# Side-chain edits to a minibinder for chloroplast chaperonin 10

The starting design is a 77-residue minibinder that lays two helices against the chloroplastic 10 kDa chaperonin 2 of Arabidopsis thaliana.

Target: IKAISTKWEPTKVVPQADRVLVRLEDLPIKSSGGVLLPKAAVKFERYLTGEIISVGSEVGQQVGPGKRVLFSDVSAYEVDLGTDARHCFCKESDLLALVE

Starting design: SIEELEEELRIVDRLLRYIEEMLRILDENYRKNGGNMSPEKREAIRYMRENVLEEAMRYFREYKREVERELERLRAQ

Computed backbone of the complex, before any changes:
Amino acid sequence: IKAISTKWEPTKVVPQADRVLVRLEDLPIKSSGGVLLPKAAVKFERYLTGEIISVGSEVGQQVGPGKRVLFSDVSAYEVDLGTDARHCFCKESDLLALVE
Amino acid sequence: SIEELEEELRIVDRLLRYIEEMLRILDENYRKNGGNMSPEKREAIRYMRENVLEEAMRYFREYKREVERELERLRAQ
């Protein structure tokens, strides 16, 4: 069954090489009722920040699980781990700032 | 309605504060670490600052002004 095989514990996913797994943060554009800003806000709907969940073996010691990052999503790709949260892999080199 | 526009103002204010914080964080990281960054990372940071965050801030500040004008119009009726 395909849906069952896609459920993963995010902390047990190990990215390759210089990649990191990021749990994506939503932009603060939704109301309590789910109302979004007008069409232009949808256009701004990009991945900007997230929490590092796991790191590959070549990732430097300054970047680790629990760190919140601002990153470039140019080379990022989203993966479906079967959870309610959204995740992506990106390169350590695409991490532009630690938020903490 | 007035309620809808008031909710839009709350949301856009929250978004503008978020963008301002991201710009502050990006600029501080660049100040602290810019000398040790590759040319590619420096360009990615410049693009994020100028073409994503600053552009969004200009856009949503104008949007906020439009919502405020409409609220004033409706409240004056």

Binder helix 1 runs from a target loop containing P28 and I29 across strands bearing target T49, L70 and V99. Helix 2 covers target L96, F44 and A40. All structures, and every gain, loss or tie reported here, are computational estimates rather than measurements.

Each mutant is built on and compared with the working design, the best so far. Residues belong to the binder unless marked as the target's.

## Y18T and N29S

Predicted binding by this mutant trails that of the starting design. In helix 1, Y18 rests on target L27 and P28 and hydrogen-bonds to target T49, whereas the shorter threonine only grazes the first two. S29 preserves the asparagine's contacts with target L96 and A97. The contact loss is at position 18, but the edits are not separated here.

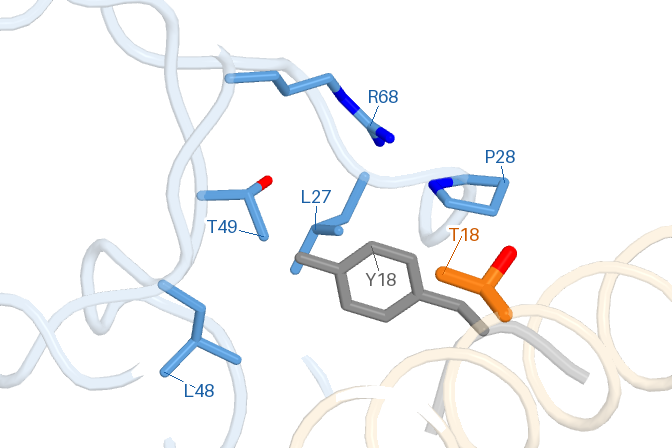
Y18T near target L27, P28 and T49, with the old side chain gray, the new one orange and target residues blue. Each close-up shows one of several predicted models, with close polar atoms joined by dashes; some don't hold up in repeat predictions, and the text doesn't count them.

## V52L

The V52L mutant is predicted to bind worse. V52 in helix 2 lightly brushes target F44, R46 and L48, and leucine settles against F44. That added hydrophobic contact does not explain the decline.

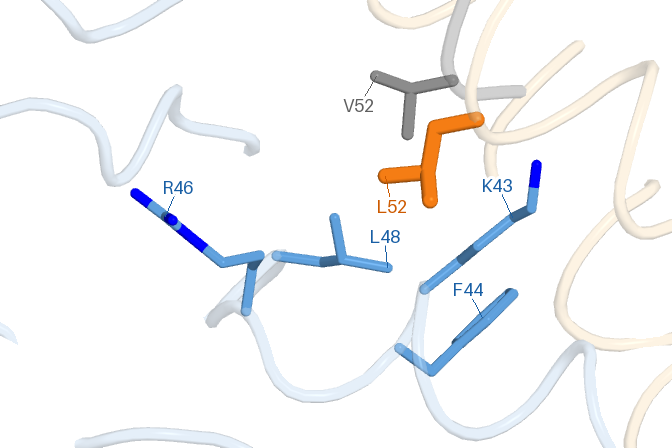
V52L with target K43, F44, R46 and L48.

## L23I

L23I is modelled as affinity-neutral and is not retained. Neither isomer makes steady target contact from this helix 1 position, which probably explains the tolerance.

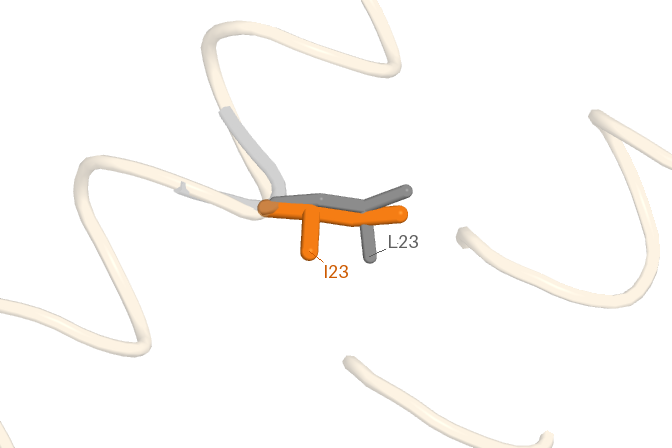
L23I, with no target residue close enough to be drawn.

## E7Q and M22F

Computed binding falls far below that of the working design. In helix 1, E7 scarcely reaches target S31, while M22 lies against target L70. The mutant cannot be placed reliably, so its contacts are unknown. A rigid ring may fit poorly where methionine can bend, although E7Q could contribute.

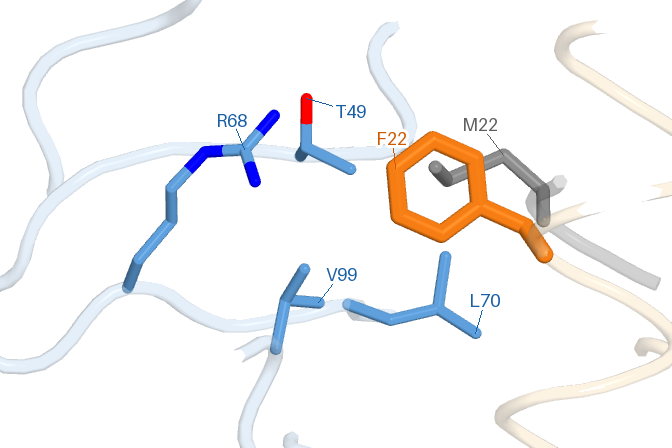
M22F with target T49, R68, L70 and V99.

## L15W

The L15W mutant is expected to bind worse. L15 in helix 1 sits among target P28, I29 and F44. Tryptophan trades target I29 for L27, and I11 loses target L37. Despite a new salt bridge between E21 and target R68, the result suggests that this site suits leucine better than a bulky ring.

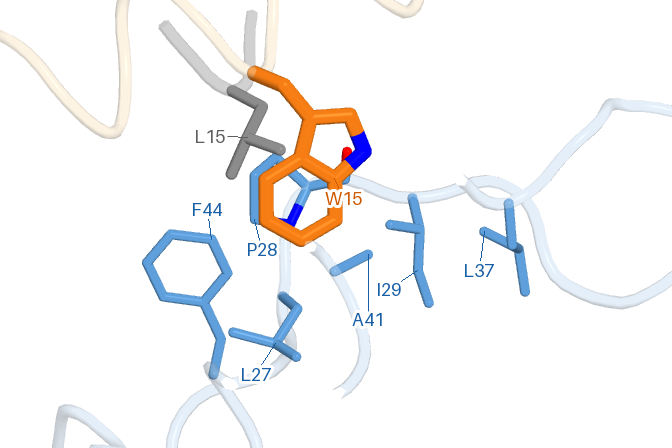
L15W with target L27, P28, I29, L37 and F44.

## L15Y and M22Q

This pair strongly reduces predicted affinity. Tyrosine keeps the leucine's partners and adds target L27. Glutamine gives up the methionine's packing on target L70, making only glancing contact there and with target T49 and R68. A polar amide beside a hydrophobic surface is a plausible cost, as is another ring at position 15.

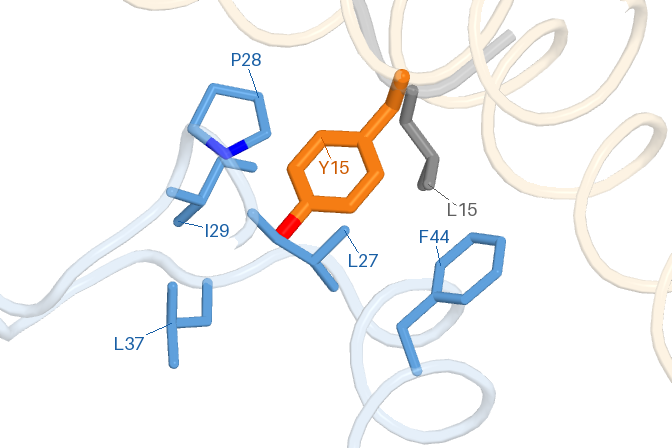
L15Y with target L27, P28, I29, L37 and F44.

## V12I and R14K

Predicted binding resembles that of the working design, which stays unchanged. In helix 1, isoleucine loosens the valine's contact with target L37, while lysine lies against target P28, which arginine only skims. These conservative exchanges may be individually minor or may offset each other.

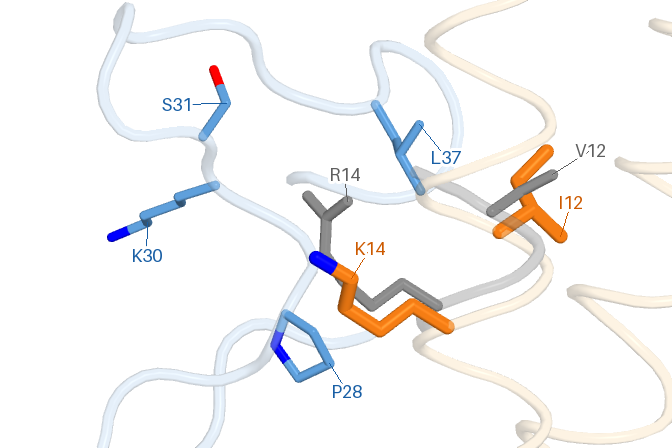
V12I and R14K with target P28, K30, S31 and L37.

## I11H

The I11H mutant binds worse in the prediction. I11 in helix 1 meets target I29 and L37, whereas histidine has no steady partner. The more polar ring may be poorly suited to the edge of this hydrophobic loop.

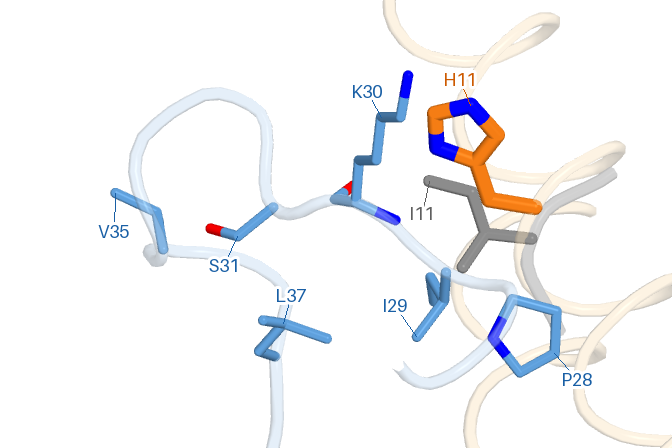
I11H with target P28, I29, K30 and L37.

## I11L and M48A

Together these edits enhance predicted affinity, and the mutant becomes the working design. Leucine also loses target I29 and L37, so that loss alone is unlikely to explain the histidine result. In helix 2, M48 contacts target L48, L70 and L96, whereas alanine sits against target Y47.

The binder shifts, bringing E21 into a salt bridge with target R68 and I25 against the same residue, while Y18 loses its hydrogen bond to target T49. Removing the long methionine may permit this seating, but neither edit is tested alone.

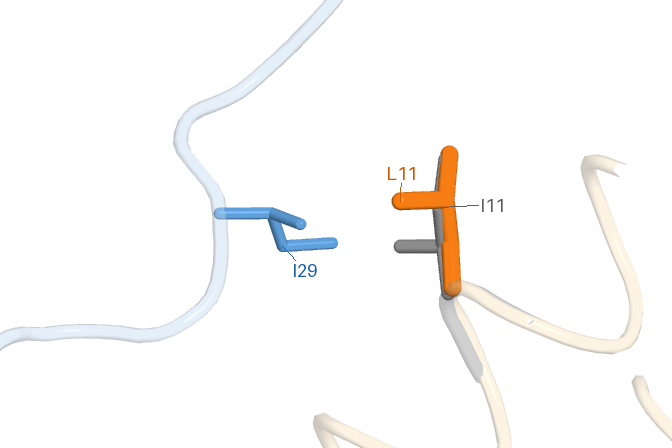
I11L near target I29, with the old binder laid onto the new pose.

## A48V

Predicted binding by A48V trails that of the working design. Valine keeps target Y47 and adds L96, but N33 and K41 lose hydrogen bonds to the target backbone and F60 leaves target F44. Even a modest branched side chain may hold the helix too far from the surface.

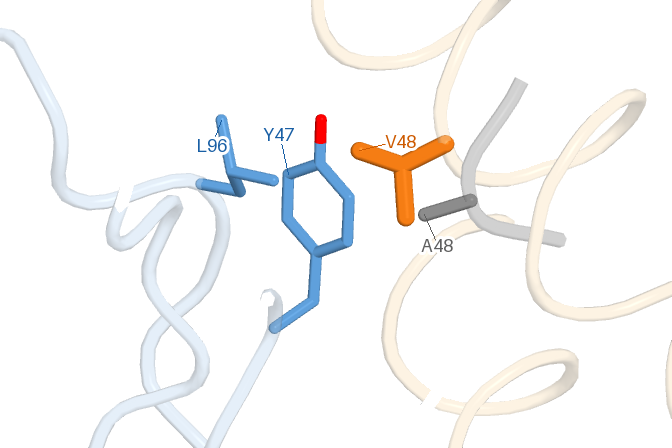
A48V with target Y47 and L96.

## A44M and I45L

This mutant is computed to bind worse. Both helix 2 positions face target L96: methionine packs where alanine hardly reaches, and leucine preserves the isoleucine's contact. N29 and K41 lose hydrogen bonds to the backbone of target L96 and S93, respectively. Crowding around target L96 is a possible cause.

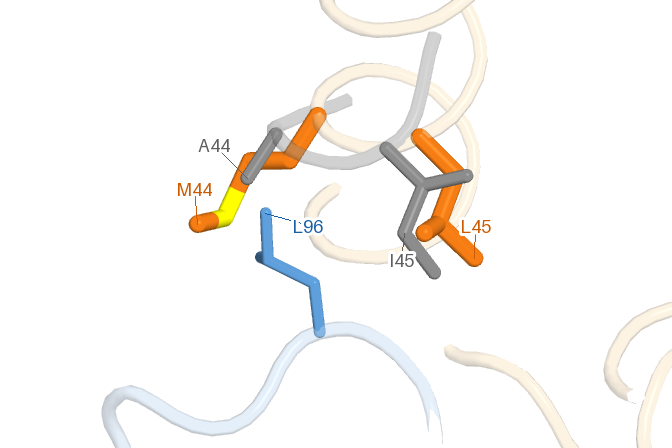
A44M and I45L with target L96.

## N29S

On its own, N29S enhances predicted affinity and joins the working design. N29 now hydrogen-bonds to the backbone of target L96 and L98. Serine keeps only the L98 bond but packs against both target A97 and L98, and Y18 regains its bond to target T49. A shorter polar side chain may let helix 1 approach the strand more closely. This points toward Y18T as the earlier liability, although the background has since changed.

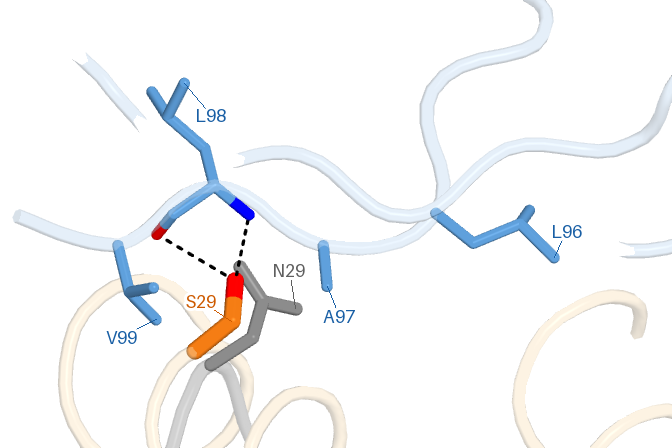
N29S with target L96, A97, L98 and V99.

## L26H and L53M

Modelled binding is far weaker than that of the working design, and the binder adopts a different pose. L26 in helix 1 normally covers target L70 and L96; histidine instead meets target E92 and S93 and hydrogen-bonds to the backbone of target L95. In helix 2, position 53 moves from target F44 to L96. A polar ring may disrupt the hydrophobic center, though L53M could share responsibility.

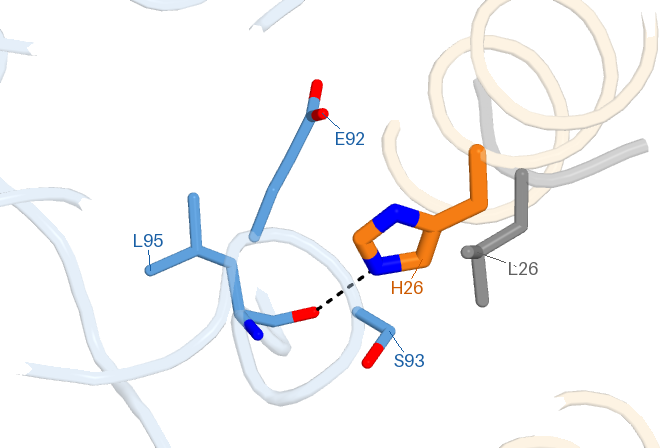
L26H with target E92, S93 and L95, with the old binder laid onto the new pose.

## E21D and I25M

This mutant is predicted to bind better, and both helix 1 edits are carried forward. Aspartate retains the salt bridge to target R68 without the glutamate's additional packing. Isoleucine contacts target R68 and V99, while methionine also reaches target T49, V69 and L70. Its flexible chain plausibly fills the strand surface better, but the gain belongs to the pair.

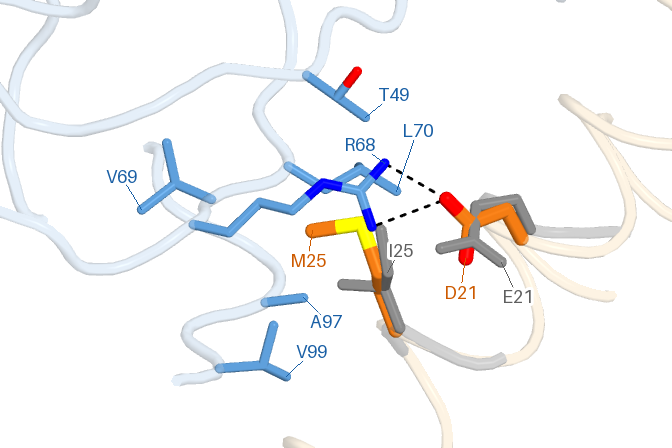
E21D and I25M with target T49, R68, V69, L70 and V99.

## N51E

N51E leaves predicted affinity about the same and is not kept. Both side chains only graze target K43 from helix 2, and the added negative charge forms no salt bridge with it.

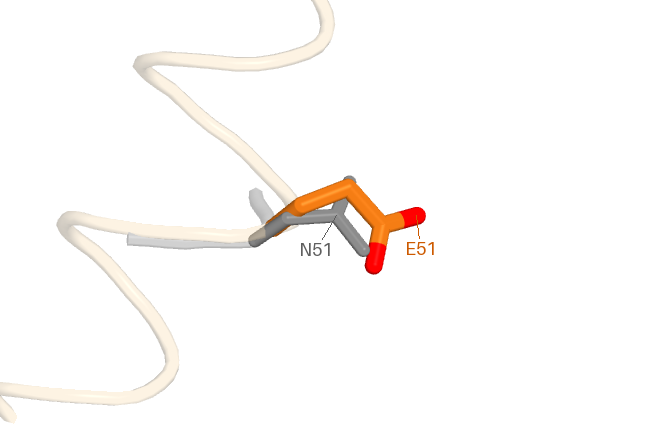
N51E, with no target residue close enough to be drawn.

## M25Y and Y59I

Predicted binding falls below that of the working design. Y25 hydrogen-bonds to target R68 but loses the methionine's contact with target L70, and the D21 salt bridge disappears. In helix 2, I59 keeps the tyrosine's contact with target P38 and adds target A40 and A41. The losses around position 25 may outweigh these gains, though neither edit is isolated.

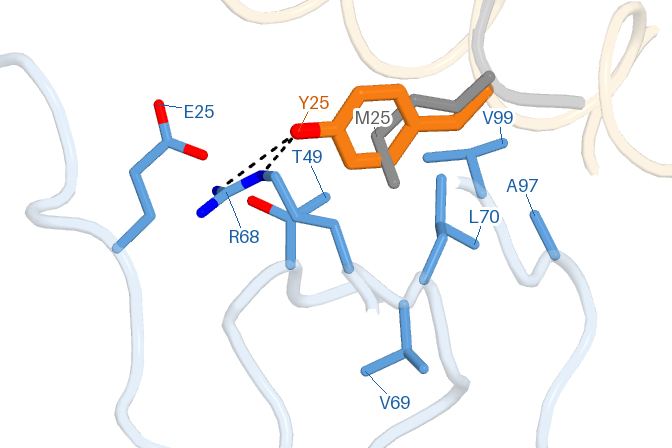
M25Y with target T49, R68, V69, L70 and V99.

## V52L and A56I

This mutant is expected to bind worse. V52 now lies against target K43, F44 and Y47, and leucine drops K43. Farther along helix 2, isoleucine presses on target F44, which alanine only brushes, while L53 loses that partner. Together with the single V52L result, this suggests that added bulk here is unhelpful.

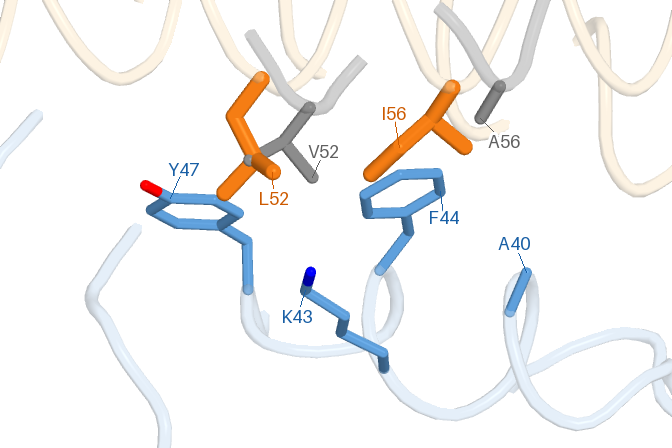
V52L and A56I with target A40, K43, F44 and Y47.

## Y18I

Y18I is computed to be affinity-neutral and is not adopted. Isoleucine keeps target P28 but gives up target L27, F44 and the hydrogen bond to target T49. The contacts do not explain the tie, but that bond appears dispensable in this background. Unlike threonine, isoleucine still packs on target P28, which may matter more.

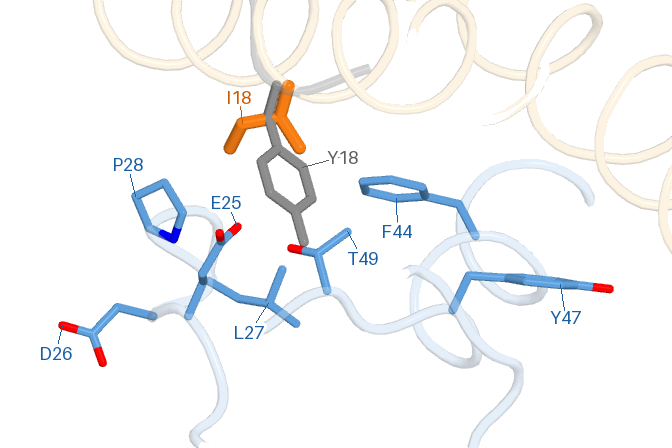
Y18I with target L27, P28, F44 and T49.

## The final design and what the target favors

The best design carries I11L, E21D, I25M, N29S and M48A. It is predicted to bind far better than the starting design, with a confidently modelled interface.

Final design: SIEELEEELRLVDRLLRYIEDMLRMLDESYRKNGGNMSPEKREAIRYARENVLEEAMRYFREYKREVERELERLRAQ

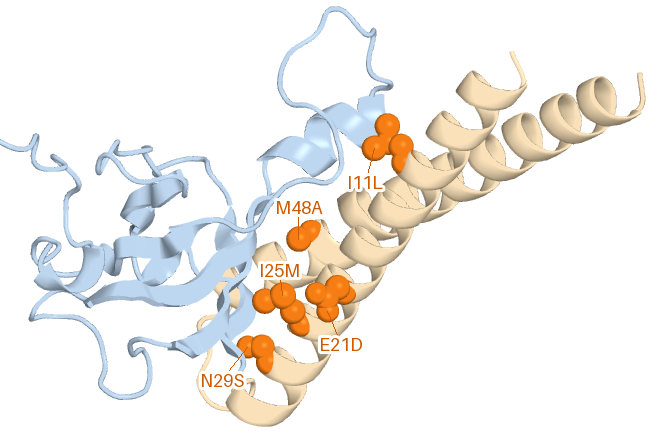
The final complex, with the target pale blue, the binder pale orange and side chains that differ from the start as orange spheres.

The predictions favor a hydrophobic face on helix 1. L15 and I19 meet target F44, tyrosine or isoleucine at position 18 covers target P28, and M22, M25 and L26 converge on target L70. Two short polar side chains flank this face: D21 pairs with target R68, and S29 bonds to the backbone of target L98.

On helix 2, the predictions favor modest size, with A48 against target Y47, V52 and L53 against target F44, and I45 against target L96. Positions 23 and 51, which make little or no contact, tolerate the exchanges tried.

Single edits argue against histidine at 11, tryptophan at 15, valine at 48 and leucine at 52. Paired edits argue, less conclusively, against rings at 22 and 25, polar replacements at 22 and 26, and extra bulk at 44 and 56. Overall, the predictions favor side chains that fit closely while preserving neighboring contacts over those that simply touch more of the target.